Engineer: The target is a response regulatory domain-containing protein from Rosistilla, possibly just one domain of it, and the binder is a 74-residue minibinder.

Target sequence: MMPHALLLSTDLFFASRIKSAATEAGYEMSMGKSVEKVTLKDDLRVVIVDLATTGSTVEAISEHIHQQTPTAKLIAFGPHVQTGRLDAAREAGFDLVLTRGQLDRGLSQLFPEL

Starting binder: MTREERIRVIRRKIRILREHIAITRELIRRIDAGESSYPKGEEAKIRRELQAFLDVLLMFKEIELKELEEVLNQ

Backbone model:
Amino acid sequence: MMPHALLLSTDLFFASRIKSAATEAGYEMSMGKSVEKVTLKDDLRVVIVDLATTGSTVEAISEHIHQQTPTAKLIAFGPHVQTGRLDAAREAGFDLVLTRGQLDRGLSQLFPEL
Amino acid sequence: MTREERIRVIRRKIRILREHIAITRELIRRIDAGESSYPKGEEAKIRRELQAFLDVLLMFKEIELKELEEVLNQ
Repeated sequence: MMPHALLLSTDLFFASRIKSAATEAGYEMSMGKSVEKVTLKDDLRVVIVDLATTGSTVEAISEHIHQQTPTAKLIAFGPHVQTGRLDAAREAGFDLVLTRGQLDRGLSQLFPEL
Repeated sequence: MTREERIRVIRRKIRILREHIAITRELIRRIDAGESSYPKGEEAKIRRELQAFLDVLLMFKEIELKELEEVLNQ
């Protein structure tokens, strides 16, 4: 049984880099635009949210994930200039909130150790 | 946006995704066949990156196809 990651993004560049890092960490990965429309896979360990392109609010994502799979790590990332979005994710209870630069420099840290 | 405009936008996205998928698959095929122009010492790394990109393209195409089906059934 492989652990699973969910990416909520429509940015192919970041999605490709995150997918490559997931593979290196031993994770399967699913993608979606909105948390309401995705099927949450068994053994979901991390949800990664692209604040710039997601179709859901951070509050809706947090509520949905905590209700359905409360042990999954919630990570958000976005442009450093979008401080309001970054702050909203922190206030919604995301475990980690990164700028795009921080994400790019720390791709391996997204995936909980098995 | 009207229903017809939504359908047109989604179909254009799928067409573009199919084109990128075809190009990416051809690049991988060339590496596997020993026909690539990439430096020999970099081929394994580039192939892994191309596979990740192909995987993402296929996942996103599936998302767009599902969205198209939903709009067509409205």

Where do they meet?

Analyst: Binder helix 2 covers a hydrophobic patch around target Leu12, Ala15 and Met31, flanked by Lys19, Lys33 and Lys37. All structures and binding effects here are predictions from modelled interfaces, not measurements.

Engineer: Each design modifies the best binder so far, the incumbent. What's the predicted effect of D55F, E64Q and E67Y on binding?

Analyst: Negative, strongly. Binder Asp55 originally rests against target Lys19, while Glu64 and Glu67 form salt bridges with target Lys33. The variant has no reliable pose, perhaps because it removes three acids facing lysines.

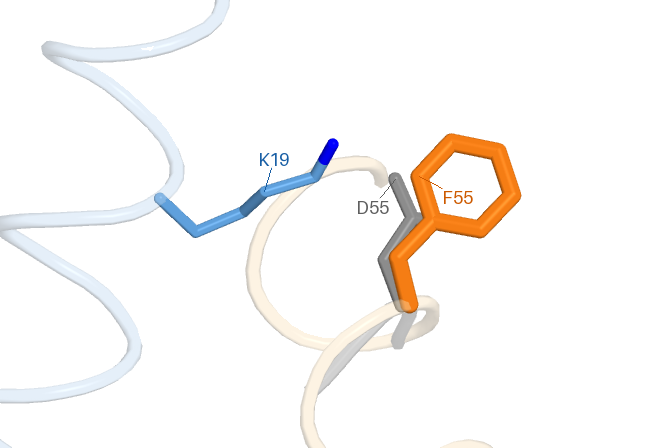
D55F by target Lys19, overlaid on the earlier pose, with the old side chain gray, the new orange and target residues blue. Dashes in these pictures mark polar contacts in a single prediction; the discussion ignores those that don't recur across predictions.

Engineer: Is the K13Q, E67D variant predicted to enhance binding?

Analyst: Yes, it enhances predicted binding and becomes the incumbent. Lys13, on binder helix 1, sits near the like-charged target Lys33, whereas Gln13 makes no lasting contact. The shorter Asp67 keeps the bridge to that lysine. Relief of repulsion is plausible, though neither substitution is isolated.

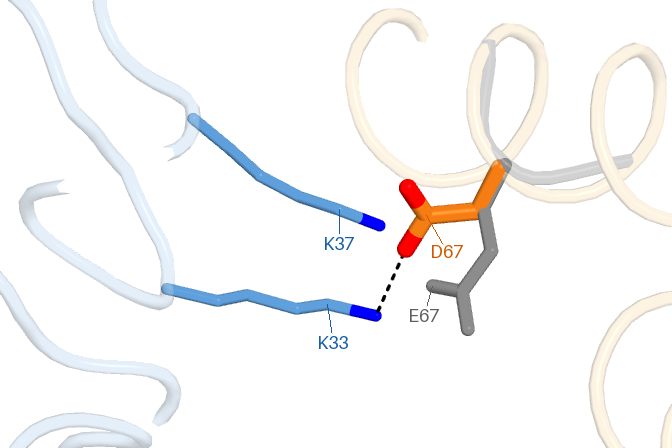
E67D with target Lys33 and Lys37.

Engineer: How do A52P, F53Y and E70F alter recognition of the target?

Analyst: Predicted recognition worsens sharply. Pro52 keeps alanine's contacts with target Lys19 and Ser20, and Tyr53 trades packing against target Ser16 for a backbone hydrogen bond to it. Phe70 loses the bridge to target Lys37. That loss, or proline straining helix 2, may be responsible.

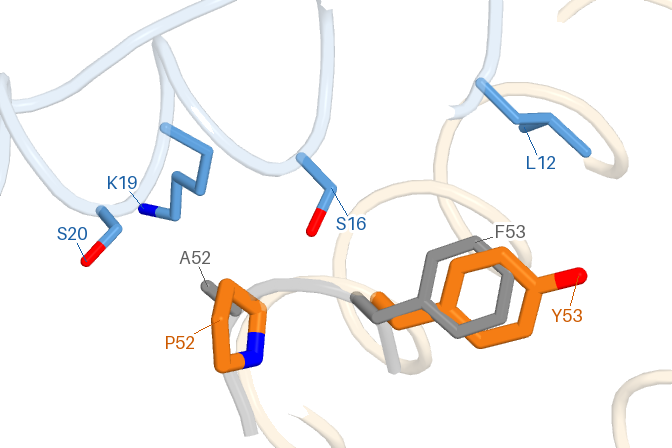
A52P and F53Y with target Ser16, Lys19 and Ser20.

Engineer: Say whether I63V with D67Q hurts or helps binding.

Analyst: It hurts badly in the prediction. The incumbent's Ile63 lies against target Met31 and Lys33, and its Asp67 pairs with that lysine. With one shortened and the other neutralised, no dependable pose emerges.

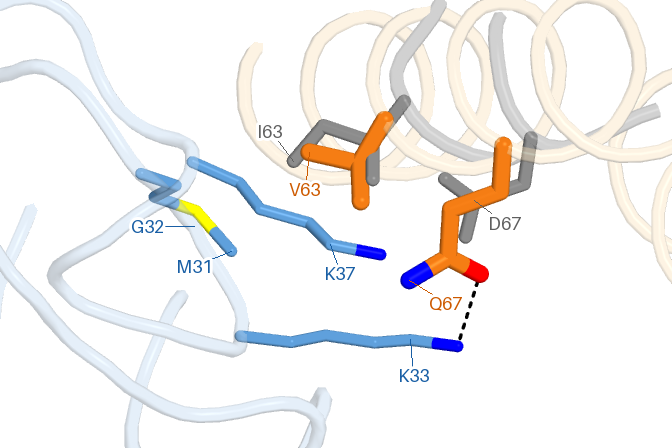
I63V and D67Q with target Met31, Lys33 and Lys37.

Engineer: Would A52N, E64I and D67E strengthen the binder's grip?

Analyst: No, the modelled grip is far weaker. Asn52 adds hydrogen bonds to target Lys19 and Thr23, and Glu67 retains the bridge to target Lys33, but Ile64 gives up its own. The added bonds evidently don't offset the combined cost.

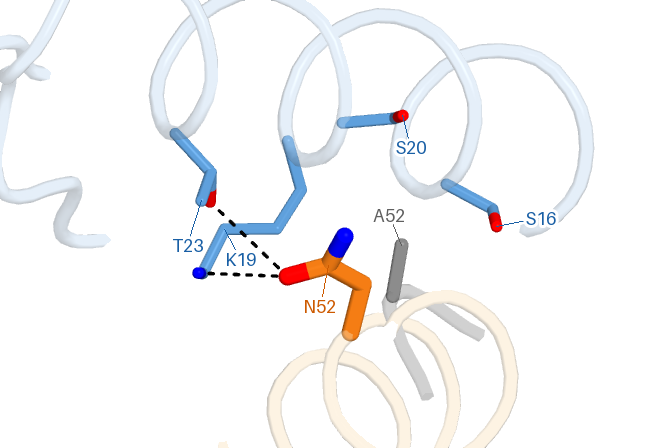
A52N with target Lys19, Ser20 and Thr23.

Engineer: What's the computed effect of A52I with F53Y?

Analyst: Very negative. Ile52 still meets target Lys19 and Ser20, but Tyr53 only grazes target Ser16. Binder Asp55 and Met59 lose target Lys19 and Met29 respectively, although other contacts form. Extra bulk may shift how helix 2 sits.

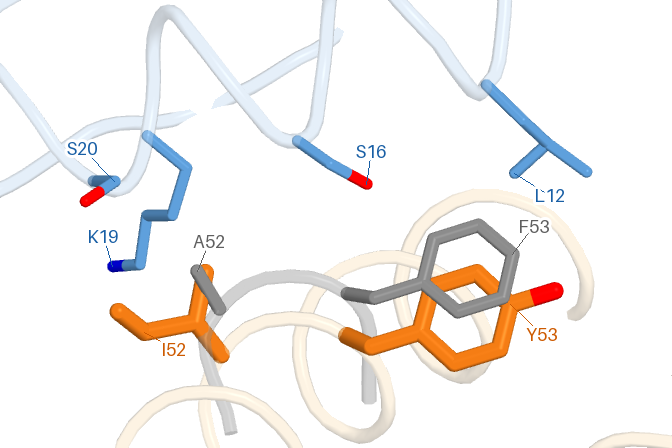
A52I and F53Y with target Ser16, Lys19 and Ser20.

Engineer: Does the I63V, E64M, D67E variant enhance binding?

Analyst: No, it greatly reduces predicted binding. Val63 leaves target Lys33 and only brushes Met31, while neither Met64 nor Glu67 holds a salt bridge. This stretch of the binder seems to lose its hold on the lysine.

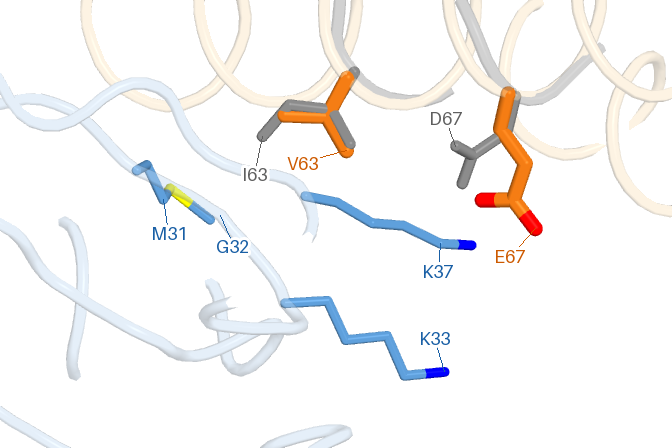
I63V and D67E with target Met31, Lys33 and Lys37.

Engineer: How do F53M and V56Q change recognition?

Analyst: Modelled recognition worsens greatly, leaving no trustworthy pose. In the incumbent, Phe53 touches target Ser16, and Val56 nestles among target Ala15, Lys19 and Met31. A longer, polar glutamine probably suits that niche poorly, though the lost ring may matter too.

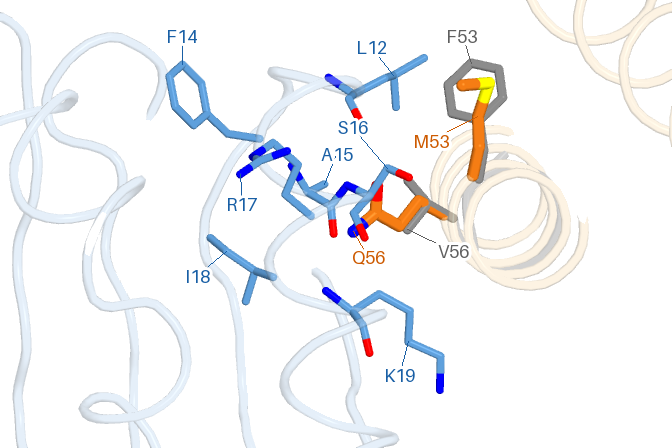
V56Q and F53M overlaid on the earlier pose, near target Ala15, Ser16 and Lys19.

Engineer: Do V56A, F60L and E64Q hurt or help?

Analyst: They hurt predicted binding severely, and the binder cannot be placed with confidence. Val56 shrinks, as does Phe60, which has been lying against target Thr10, Leu12 and Lys33, and Glu64 loses its charge. Packing and attraction may suffer together.

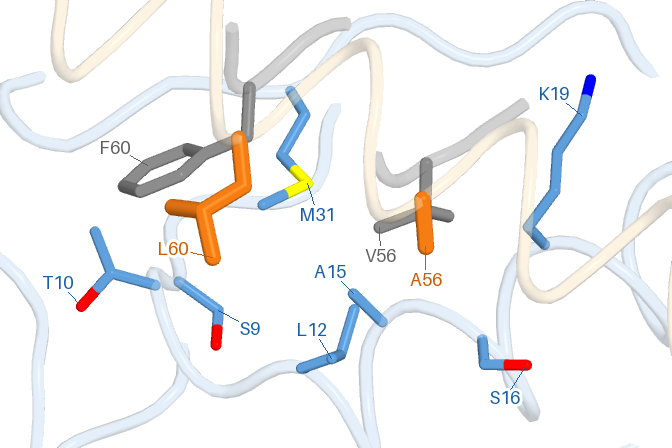
V56A and F60L with target Thr10, Leu12, Ala15 and Met31.

Engineer: Would E19G, H20M and K66G strengthen the grip?

Analyst: Yes, predicted binding strengthens, and all three enter the incumbent. On helix 1, Met20 reaches target Leu12, where histidine has no stable contact. Binder Leu57 also meets that leucine, and Phe60 exchanges target Lys33 for Met31. Hydrophobic cover around the leucine may explain the gain. Binder positions 19 and 66 make no steady contact before or after, but the glycines could contribute indirectly.

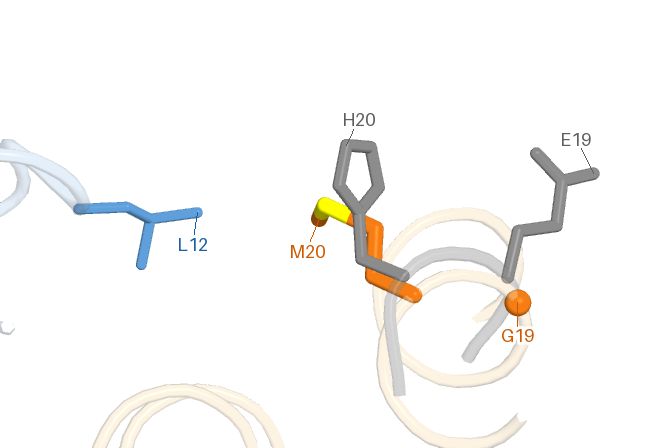
H20M and E19G with target Leu12.

Engineer: What's the expected effect of F60Y, I63Q and E64K?

Analyst: Negative, heavily, with no credible pose. Binder Phe60 now covers target Ser9, Thr10, Leu12 and Met31, and Ile63 also touches that methionine. Both become more polar, while Lys64 puts a positive charge where an acid pairs with target Lys33, plausibly causing repulsion.

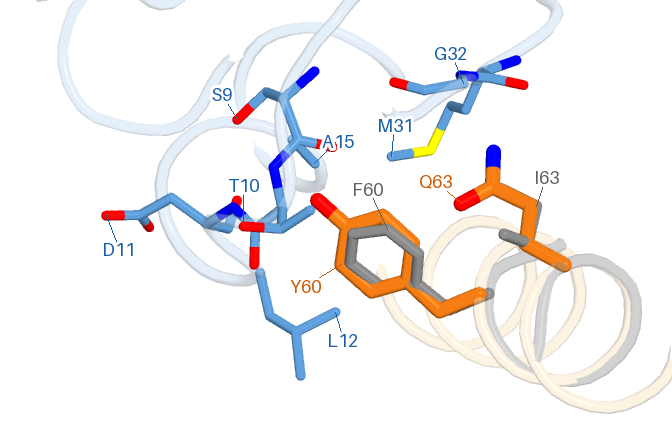
F60Y and I63Q overlaid on the earlier pose, near target Thr10, Leu12 and Met31.

Engineer: Does the L57M, F60Q, I63V design enhance binding?

Analyst: No, predicted binding is essentially unaltered, so the incumbent stays. Met57 keeps target Leu12, Gln60 keeps target Thr10 and Leu12, and Val63 keeps target Lys33, though the latter two substitutions give up Met31. New packing, including binder Phe53 against target Leu12, may compensate.

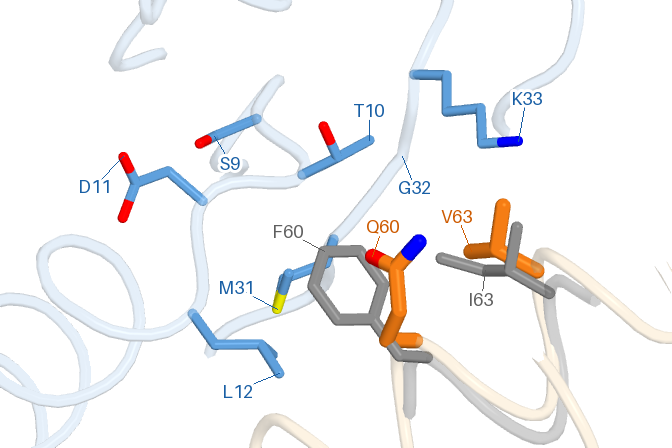
F60Q and I63V with target Thr10, Leu12, Met31 and Lys33.

Engineer: How do A52S, V56Q and F60Y alter recognition?

Analyst: Computed recognition is much worse, and the pose is uncertain. Three nonpolar side chains, together spanning target Ser20, Ala15 and Leu12, gain polar groups. Burying those may be costly, and binder Gln56 is again a suspect.

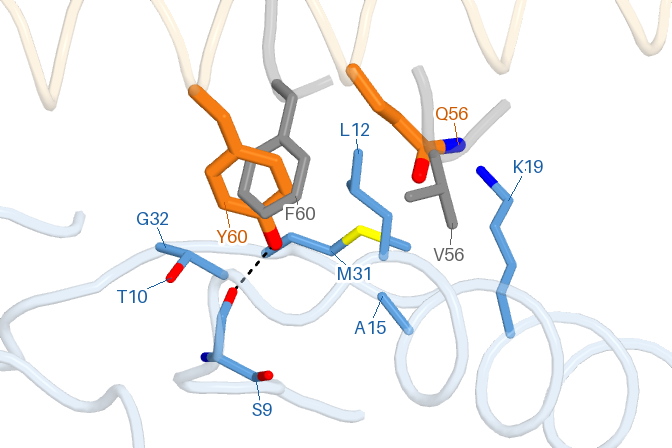
F60Y and V56Q with target Leu12, Ala15, Lys19 and Met31.

Engineer: Say whether M20E with E64L hurts or helps.

Analyst: It hurts predicted binding. Glu20 drops methionine's contact with target Leu12, binder Leu57 leaves it too, and Leu64 cannot bridge to target Lys33. A charged glutamate is probably a poor neighbour for the target's leucine.

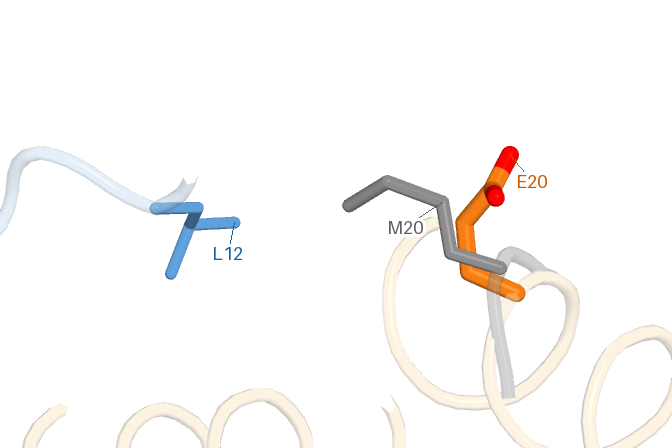
M20E with target Leu12.

Engineer: Would E49D, V56N and F60W tighten the grip?

Analyst: No, the expected grip weakens greatly, with no settled pose. Binder Glu49 only skims target Ser16, whereas Val56 and Phe60 sit on the hydrophobic patch. A polar asparagine and a bulky tryptophan there seem the likelier problems.

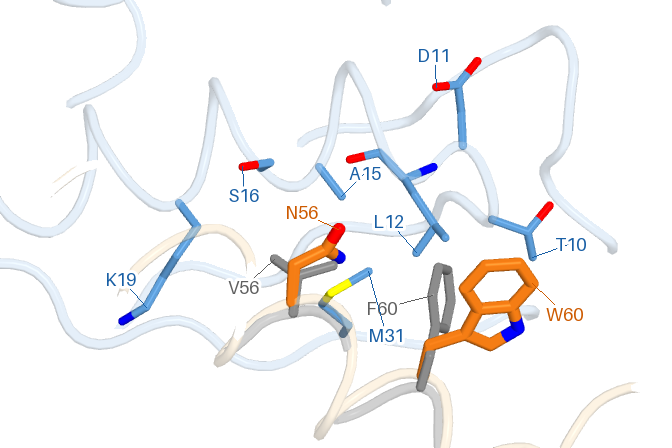
F60W and V56N overlaid on the earlier pose, near target Leu12, Ala15 and Met31.

Engineer: What's the predicted effect of D55V, D67A and E70V?

Analyst: Strongly negative. These binder acids face target Lys19, Lys33 and Lys37 respectively, the last two through salt bridges. Without them no reliable pose appears, again suggesting that complementary charge helps position helix 2.

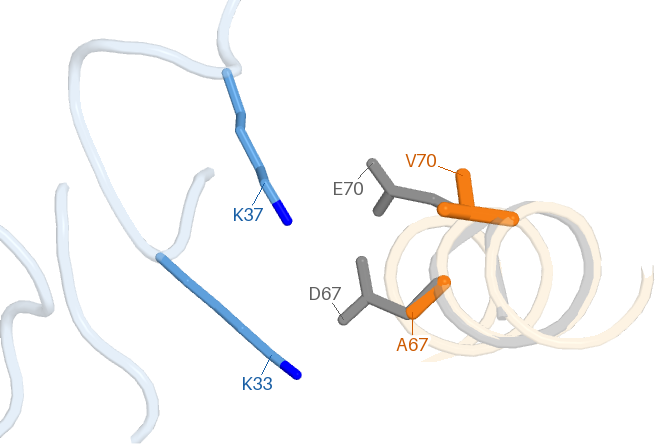
D67A and E70V overlaid on the earlier pose, near target Lys33 and Lys37.

Engineer: Does F60Y with E64L enhance binding?

Analyst: No, computed binding is about the same, and the incumbent remains. Tyr60 preserves the ring's contacts with target Thr10, Leu12 and Met31. Leu64 loses the bridge to target Lys33, so that bridge appears dispensable in this setting.

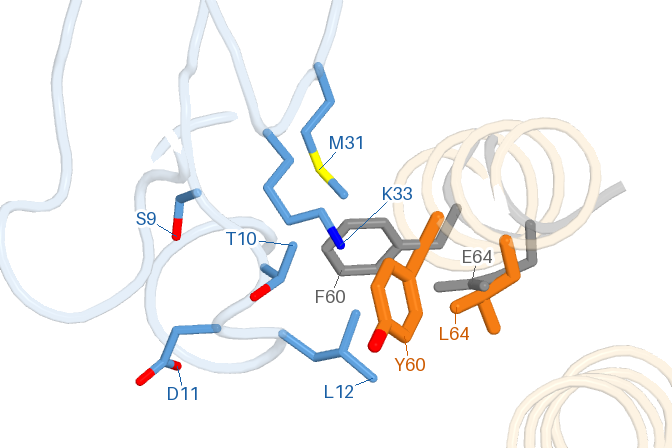
F60Y and E64L with target Thr10, Leu12, Met31 and Lys33.

Engineer: How do R30Q, L57A and F60Y affect recognition?

Analyst: Predicted recognition is roughly unchanged, and none is kept. Position 30, on binder helix 1, has no steady contact either way. Ala57 loses target Leu12, while Tyr60 touches target Thr10, Leu12 and Lys33. Binder Phe53 may compensate by reaching that leucine and forming a backbone hydrogen bond to target Ser16.

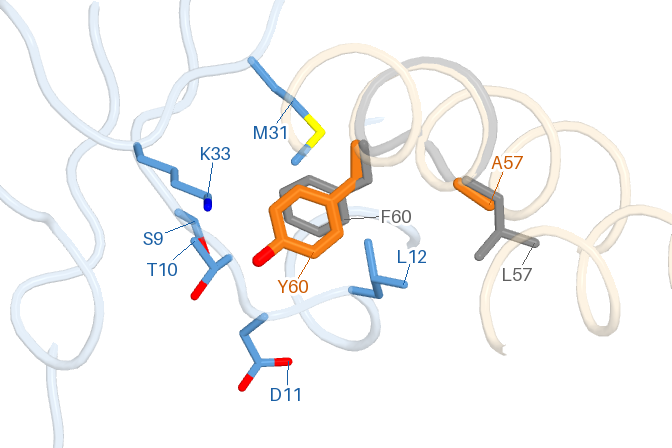
F60Y and L57A with target Thr10, Leu12 and Lys33.

Engineer: Do M20V and E64W hurt or help?

Analyst: They hurt modelled binding greatly. Val20 loses target Leu12, and Trp64 forfeits the bridge to target Lys33 without making a stable contact of its own. Valine is hydrophobic but perhaps too short, though its share of the damage is unknown.

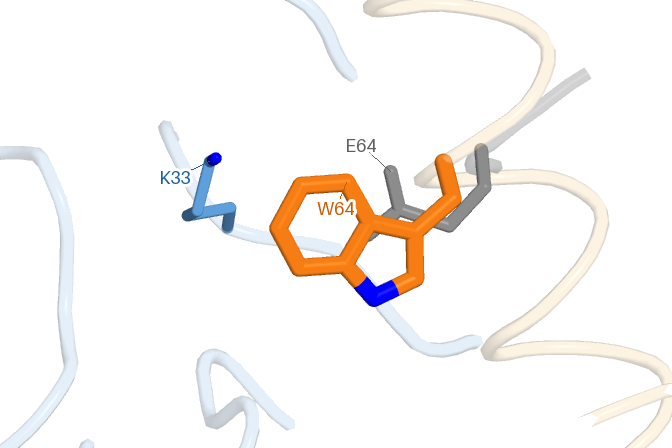
E64W with target Lys33.

Engineer: Which design is best overall?

Analyst: The one carrying K13Q, E19G, H20M, K66G and E67D. It is predicted to bind better than the start, with a confidently modelled interface.

Final binder: MTREERIRVIRRQIRILRGMIAITRELIRRIDAGESSYPKGEEAKIRRELQAFLDVLLMFKEIELGDLEEVLNQ

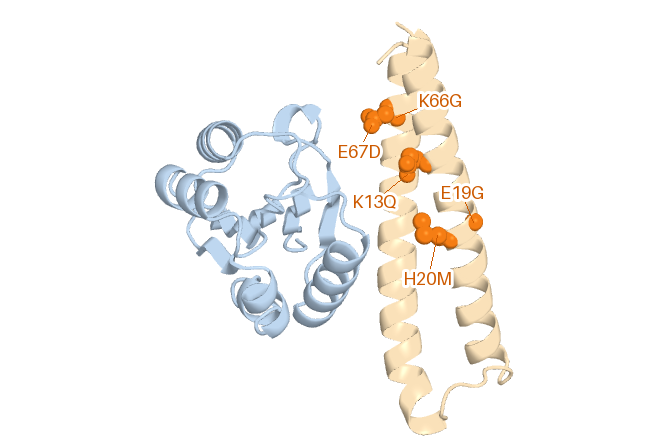
The final complex, with the target pale blue, the binder pale orange and side chains that differ from the start as orange spheres.

Engineer: What does this target want from a binder?

Analyst: The predictions favor a hydrophobic centre with acids facing the target's lysines, although every substitution comes in company, so individual preferences are inferred. On the binder, that means a compact, nonpolar Val56, with Met59, Phe60 and Ile63 around target Met31, and a long, nonpolar Met20 reaching target Leu12. They also favor keeping the binder's small Ala52, aromatic Phe53, neutral Gln13 and acidic Asp55, Asp67 and Glu70.

Binder positions 57, 60, 63 and 64 tolerate some changes in some combinations. The predictions argue against polar or smaller residues at 56, proline or bulk at 52, short or charged residues at 20, and removing several acids at once.